Reshaping a minibinder against Thermus Cas2

The starting design is a 66-residue minibinder that lays two helices against the CRISPR-associated endonuclease Cas2 from Thermus.

Target sequence: MRIVVSYDIPDDTRRLKMAALLKSYGERVQLSVFEAELNPYQLKNMLGKIRELMEPEDSVRVYLLGKDWKKRTLTLGRAAPLSFPEDDVI

Starting binder: MSPEERRALRRAVEESMEQFAEAMREVNREELIEAGVSPGEAAAQAQAEYEELMVLLQSILNKLMP

Modelled complex:
């Protein structure tokens, strides 16, 4: 199953930890957006780890994409980030 | 936020969680059938995964909106 995860985390340290967590499941496609191909077990595992990290001020959105997600996805500009300015977070 | 607004928000999130889990159940069932699992076994397995996901989603909601 193709999944998109988008997050808005005010705390710099938790935001870096969220990015590191999500890298173990998929690829970073935008600064705070990841995509992953997961089965139900992997999704549950990821959500459990997100639960451990999240605080009430954080926001996380999870999108389940259909089988035709590649045909229904349009990327304009840079196809994928080559690097992220994680050194510039502070 | 008023208590009434908080209850309304909690209900809206619960409905979203149910709809997401139902969508996951259907995708899981379909993928199992495509992988050669019988329709009856696919439905039973997808339902078991749905129930586990709902437990987890409810625990997340309880942490974030106690």
């Amino acid at each position: 199953m193709r999944i998109v995860v988008s997050y808005d985390i005010p705390d710099d340290t938790r935001r870096l930890k969220m990015a590191a967590l999500l890298k173990s499941y998929g690829e970073r496609v935008q600064l705070s957006v990841f995509e992953a191909e997961l089965n139900p077990y992997q999704l549950k595992n990821m959500l459990g780890k997100i639960r451990e990290l999240m605080e009430p001020e954080d926001s996380v959105r999870v999108y389940l994409l259909g089988k035709d997600w590649k045909k229904r996805t349009l990327t304009l500009g840079r196809a994928a980030p080559l690097s992220f300015p994680e050194d510039d977070v502070i | 936020m008023s208590p009434e607004e908080r209850r309304a928000l909690r209900r809206a999130v619960e409905e979203s969680m149910e709809q997401f889990a139902e969508a996951m159940r259907e995708v899981n069932r379909e993928e199992l059938i495509e992988a050669g699992v019988s329709p009856g076994e696919a439905a039973a397995q997808a339902q078991a995964e749905y129930e586990e996901l709902m437990v987890l989603l409810q625990s997340i909601l309880n942490k974030l909106m106690p």

On the binder's first helix, F20, M24 and V27 cover a nonpolar patch formed by target M1, L43, V62 and L64, while E34 pairs with target K67. The second helix runs along target K44, L47 and R51 toward the loop at target M54. Below, target residues are always marked as such, and all others are the binder's.

Every structure and outcome here is computed, and none is measured. Each variant is built from and compared with the incumbent, the best design so far.

What follows from V27R and L56Y, where V27 touches target M1 and L56 lies against target K44, L47 and G48?

Result: The pair is predicted to be strongly deleterious, and no reliable binding pose emerges. A charge beside the nonpolar patch or a bulky ring against the target helix could be responsible.

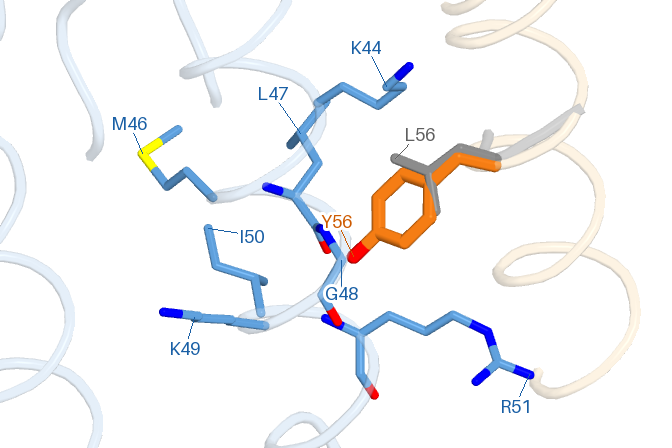
L56Y overlaid on the earlier pose near target K44, L47, G48 and R51, with the old side chain gray, the new one orange and target residues blue. Only one of the repeated predictions is pictured each time, with dashes for its possible hydrogen bonds; the text counts only contacts that most of the models share.

How do M24L and V27M fare, given that M24 meets target M1, L43 and L64, and V27 only target M1?

Result: They are predicted to be strongly beneficial, and both enter the incumbent. L24 keeps the same partners, while M27 also reaches target L64. F20 gains target L43 and binder L64 gains target P56, though E49 loosens from target P40. The longer side chain at 27 may cover the patch more fully, but neither replacement is tested alone.

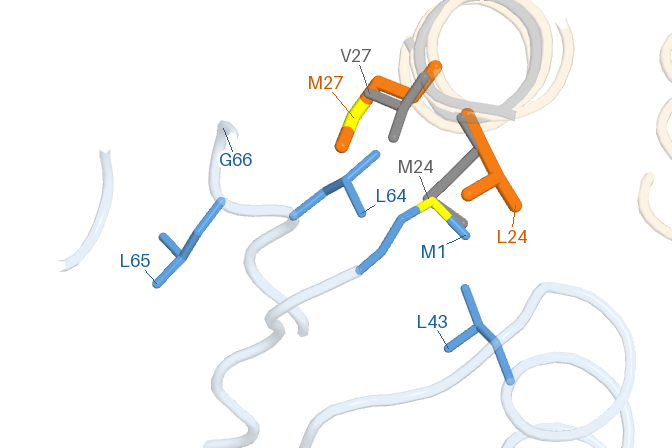
M24L and V27M beside target M1, L43 and L64.

What about L24K with E31I? L24 rests on target M1, L43 and L64, and E31 only grazes target M1.

Result: A strongly deleterious effect is predicted, with no dependable placement of the binder. Burying lysine's charge among nonpolar side chains is the likely cost.

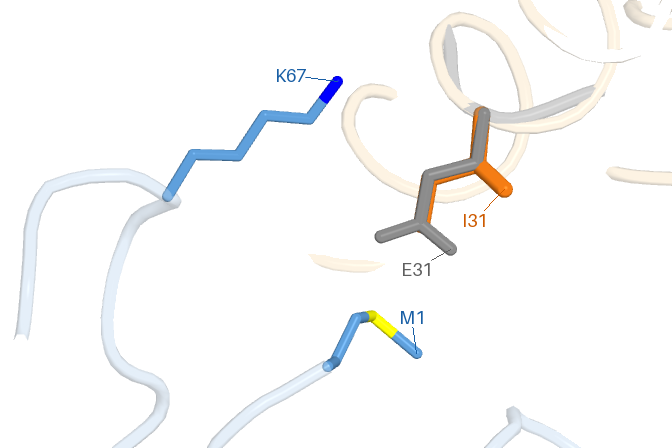
E31I overlaid on the earlier pose near target M1 and K67.

Do M17Q and E49A matter, when M17 has no lasting target contact and E49 just brushes target P40?

Result: This variant is predicted to be neutral and is not carried forward. Neither new residue steadily engages the target, and S59 loses a backbone hydrogen bond to target R51. Both positions appear peripheral in this design.

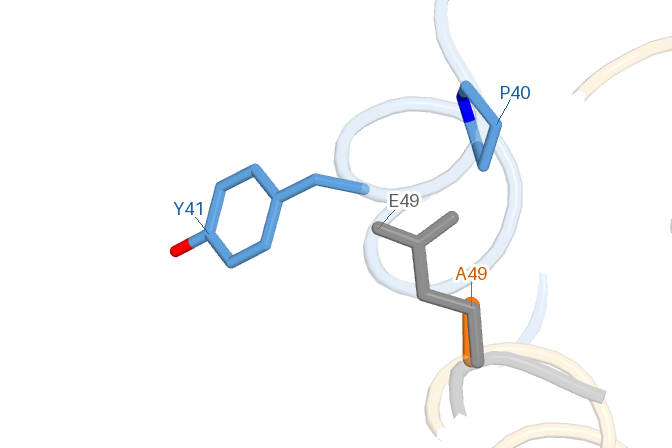
E49A beside target P40 and Y41.

What happens when F20S accompanies L56Y? F20 covers target L43, V62 and L64, and L56 meets target K44, L47 and G48.

Result: The prediction is strongly deleterious and leaves the pose uncertain. Serine probably leaves the patch uncovered, although the tyrosine, present in an earlier losing variant, is also suspect.

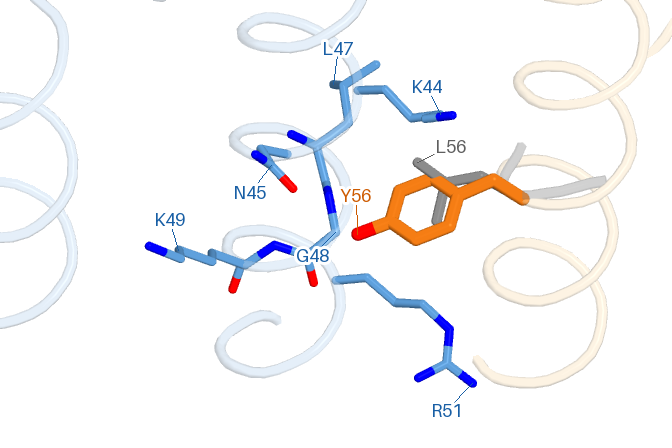
L56Y overlaid on the earlier pose near target K44, L47, G48 and R51.

What do F20Y and K63I do? F20 sits on the nonpolar patch, while K63 leans on target R51 and hydrogen-bonds to the backbone of target R51, E52 and M54.

Result: Together they are predicted to be strongly deleterious, and no convincing complex forms. Isoleucine's side chain cannot donate those hydrogen bonds, and tyrosine's hydroxyl may suit the patch poorly.

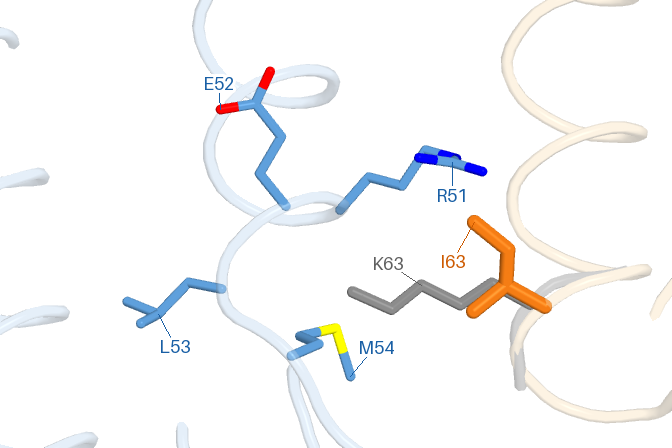
K63I overlaid on the earlier pose near target R51 through M54.

And K63W with L64K, where K63 bonds to the target backbone and binder L64 touches target M54, E55 and P56?

Result: The predicted effect is strongly deleterious. W63 rests against target M54, E55 and P56, and K64 hydrogen-bonds to the backbone of target P56 and D58. The original lysine's bonds vanish, however, and S59 loses packing and a backbone bond with target R51. The new loop contacts apparently do not make up for that.

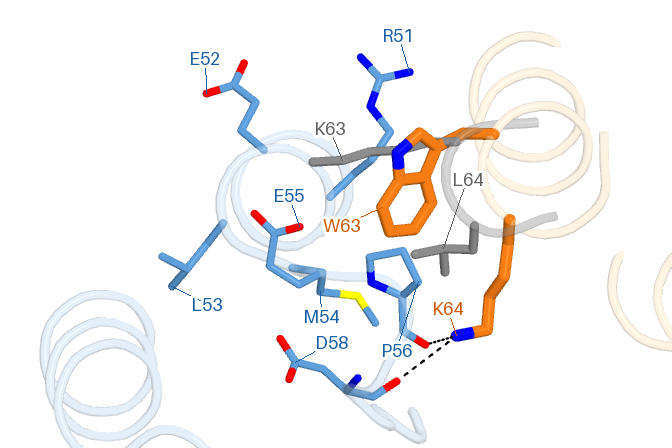
K63W and L64K beside target R51 through P56 and D58.

How does the design respond to F20I and A23M? F20 spans target L43, V62 and L64, while A23 scarcely reaches target L64.

Result: This combination is predicted to be strongly deleterious. M23 settles on target L64, but I20 only skims it, L24 and M27 lose it, and E34 parts from target K67. Contacts appear elsewhere with target P40 and K44, suggesting that the binder shifts at the expense of its hold on the patch.

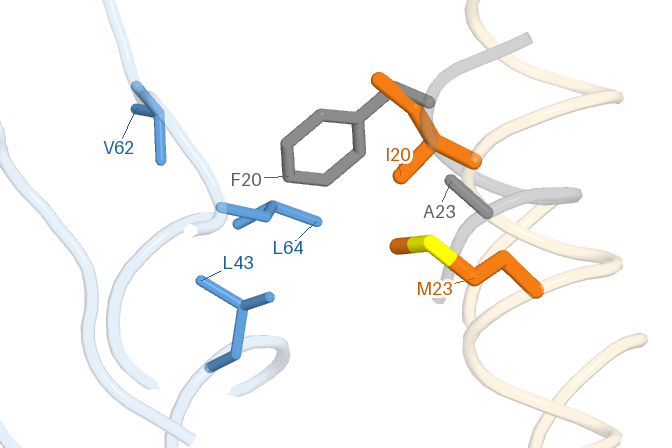
F20I and A23M beside target L43, V62 and L64.

What comes of L56F and K63E, with L56 lying over target K44, L47 and G48, and K63 bonding to the target backbone?

Result: They are predicted to be strongly deleterious, and the binder finds no settled position. Glutamate probably repels the carbonyl oxygens that lysine engaged, and phenylalanine may crowd the target helix.

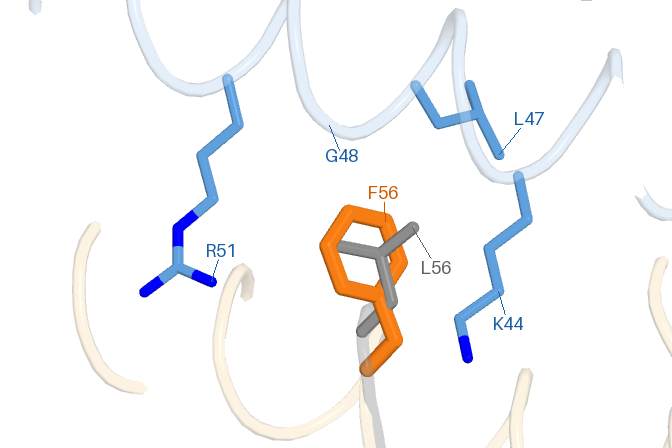
L56F beside target K44, L47, G48 and R51.

What if F20V and K63A replace the ring on the nonpolar patch and the lysine at target R51, E52 and M54?

Result: The modelled outcome is strongly deleterious, without a trustworthy pose. Shortening both side chains plausibly removes an anchor from each helix.

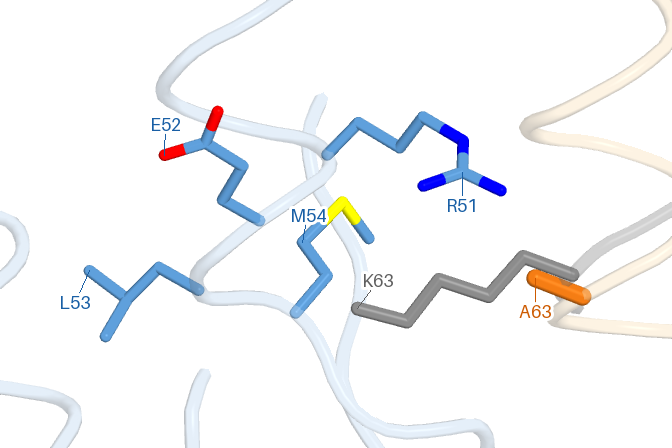
K63A beside target R51 through M54.

What is the effect of E52Q and L56R? Binder E52 forms a salt bridge with target K44, which L56 also touches.

Result: This pair is predicted to be strongly deleterious, and its placement is unresolved. Removing an acid and adding a positive charge near target K44 and R51 likely turns attraction into repulsion.

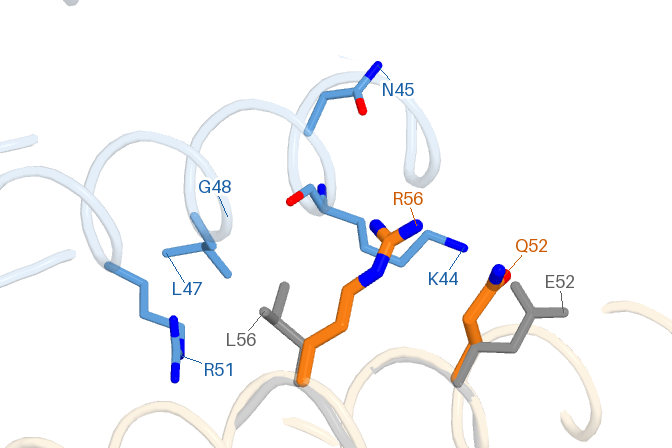
E52Q and L56R overlaid on the earlier pose near target K44, L47 and R51.

How about F20R with I60L, where F20 contacts target L43, V62 and L64, and I60 contacts target R51?

Result: Again the prediction is strongly deleterious, with no clear binding arrangement. Arginine on the nonpolar patch seems the likelier cause, though I60L may contribute.

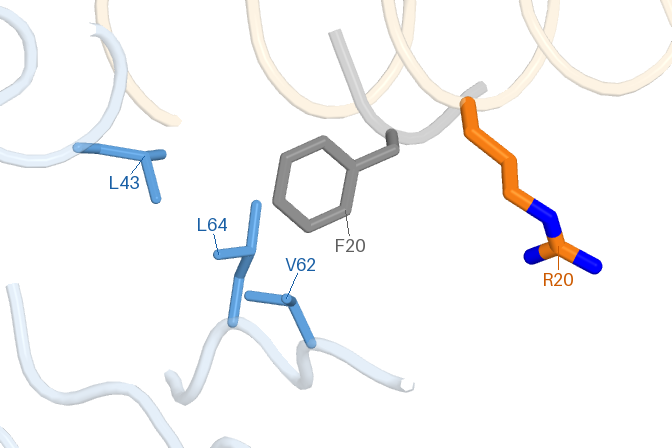
F20R beside target L43, V62 and L64.

What do L24K and L56I bring? L24 touches target M1, L43 and L64, and L56 touches target K44, L47 and G48.

Result: They are predicted to be strongly deleterious and yield no credible pose. Both variants containing K24 behave this way, which points toward the lysine and says little about isoleucine at 56.

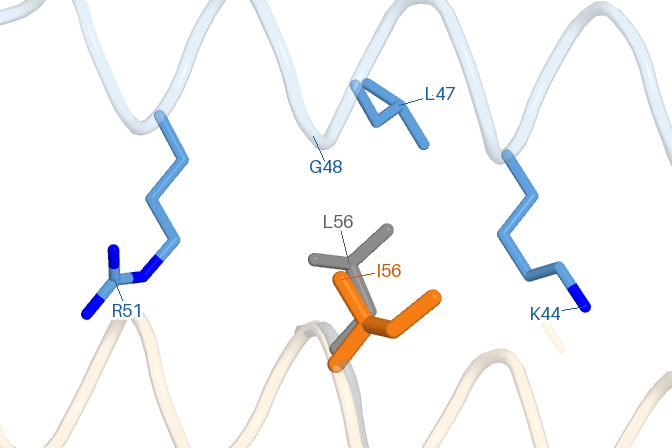
L56I overlaid on the earlier pose near target K44, L47, G48 and R51.

What happens with N28Y and L56V, when N28 meets target P40 and L56 meets target K44, L47 and G48?

Result: The variant is predicted to be beneficial and becomes the incumbent. Y28 stays on target P40, and V56 keeps target K44 and L47 but not G48. E49 gains packing with target P40 and a salt bridge to target K44, against which binder E52 now also packs. L24 loses target L64, and S59 stops packing against target R51. A ring against proline and a smaller residue at 56 may seat the helices better, though their shares cannot be separated.

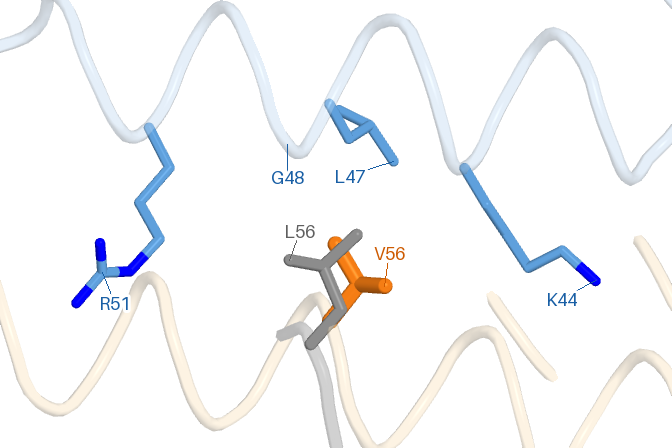
L56V beside target K44, L47, G48 and R51.

How do M27E and Y28H compare, given that M27 touches target M1 and L64, and Y28 touches target P40?

Result: A deleterious effect is predicted. E27 retains only target M1, while H28 remains on target P40. L24 regains target L64, and binder L53 loses a contact with target K44. More polar side chains probably suit these nonpolar partners less well.

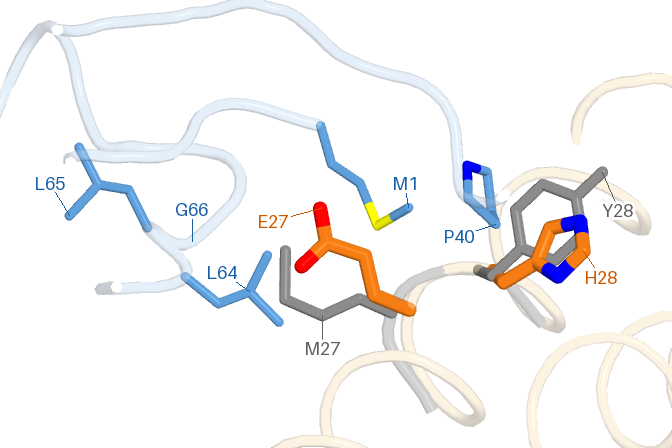
M27E and Y28H beside target M1, P40 and L64.

What about E49L and E52K? Both glutamates form salt bridges with target K44, and E49 also touches target P40.

Result: The replacements are predicted to be strongly deleterious, leaving no reliable pose. Neither can form a salt bridge with target K44, and the new lysine may repel it.

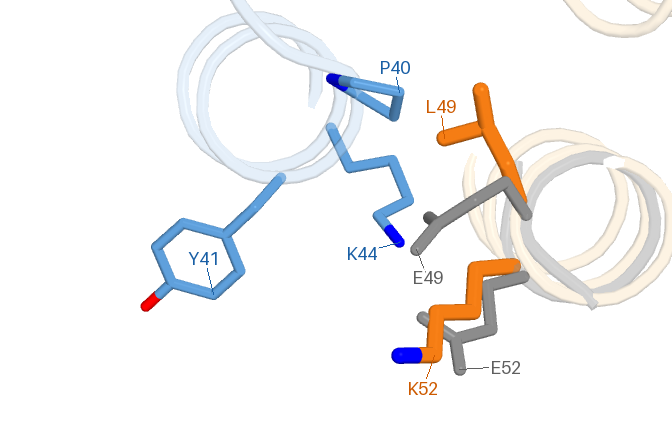
E49L and E52K overlaid on the earlier pose near target P40, Y41 and K44.

What follows from S59E and I60V, where S59 hydrogen-bonds to target R51 and I60 lies against target L47 and R51?

Result: This variant is predicted to be deleterious. E59 makes only glancing contact with target R51 despite their opposite charges, and V60 keeps target R51 but loses L47. Lost hydrogen bonds and thinner packing could each explain the decline.

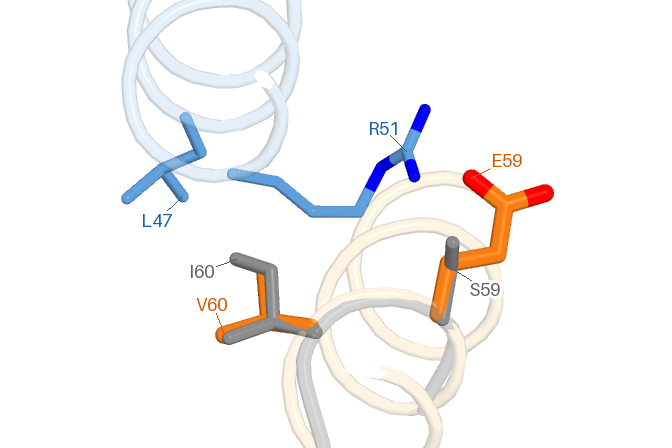
S59E and I60V beside target L47 and R51.

The best design overall carries M24L, V27M, N28Y and L56V, together predicted to be strongly beneficial relative to the start, and its interface is modelled with confidence.

Final binder: MSPEERRALRRAVEESMEQFAEALREMYREELIEAGVSPGEAAAQAQAEYEELMVVLQSILNKLMP

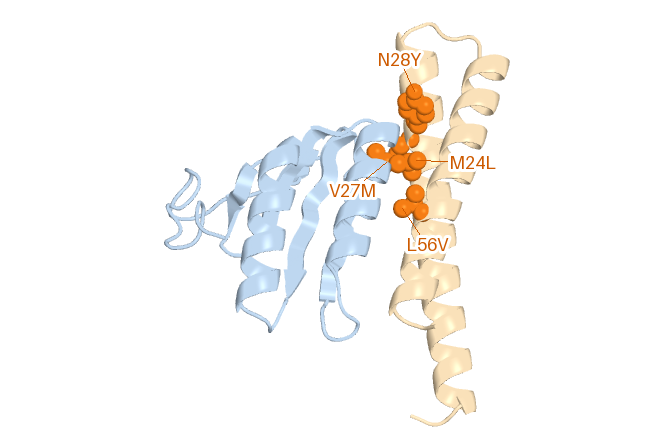
The whole final complex, with the target pale blue, the binder pale orange and side chains that differ from the start as orange spheres.

On the first helix, the predictions favor nonpolar cover for target M1, L43, V62 and L64: phenylalanine at 20, leucine at 24 and methionine at 27, with tyrosine at 28 against target P40. On the second, they favor acids at 49 and 52 around target K44, a compact valine at 56, serine at 59 and isoleucine at 60 by target R51, lysine at 63 for the target backbone, and leucine at 64 against the adjoining loop.

They disfavor charges on the nonpolar patch, rings at 56, positive charges near target K44, and replacement of F20 or K63. Because every variant changes two residues, each of these preferences is an inference from paired replacements.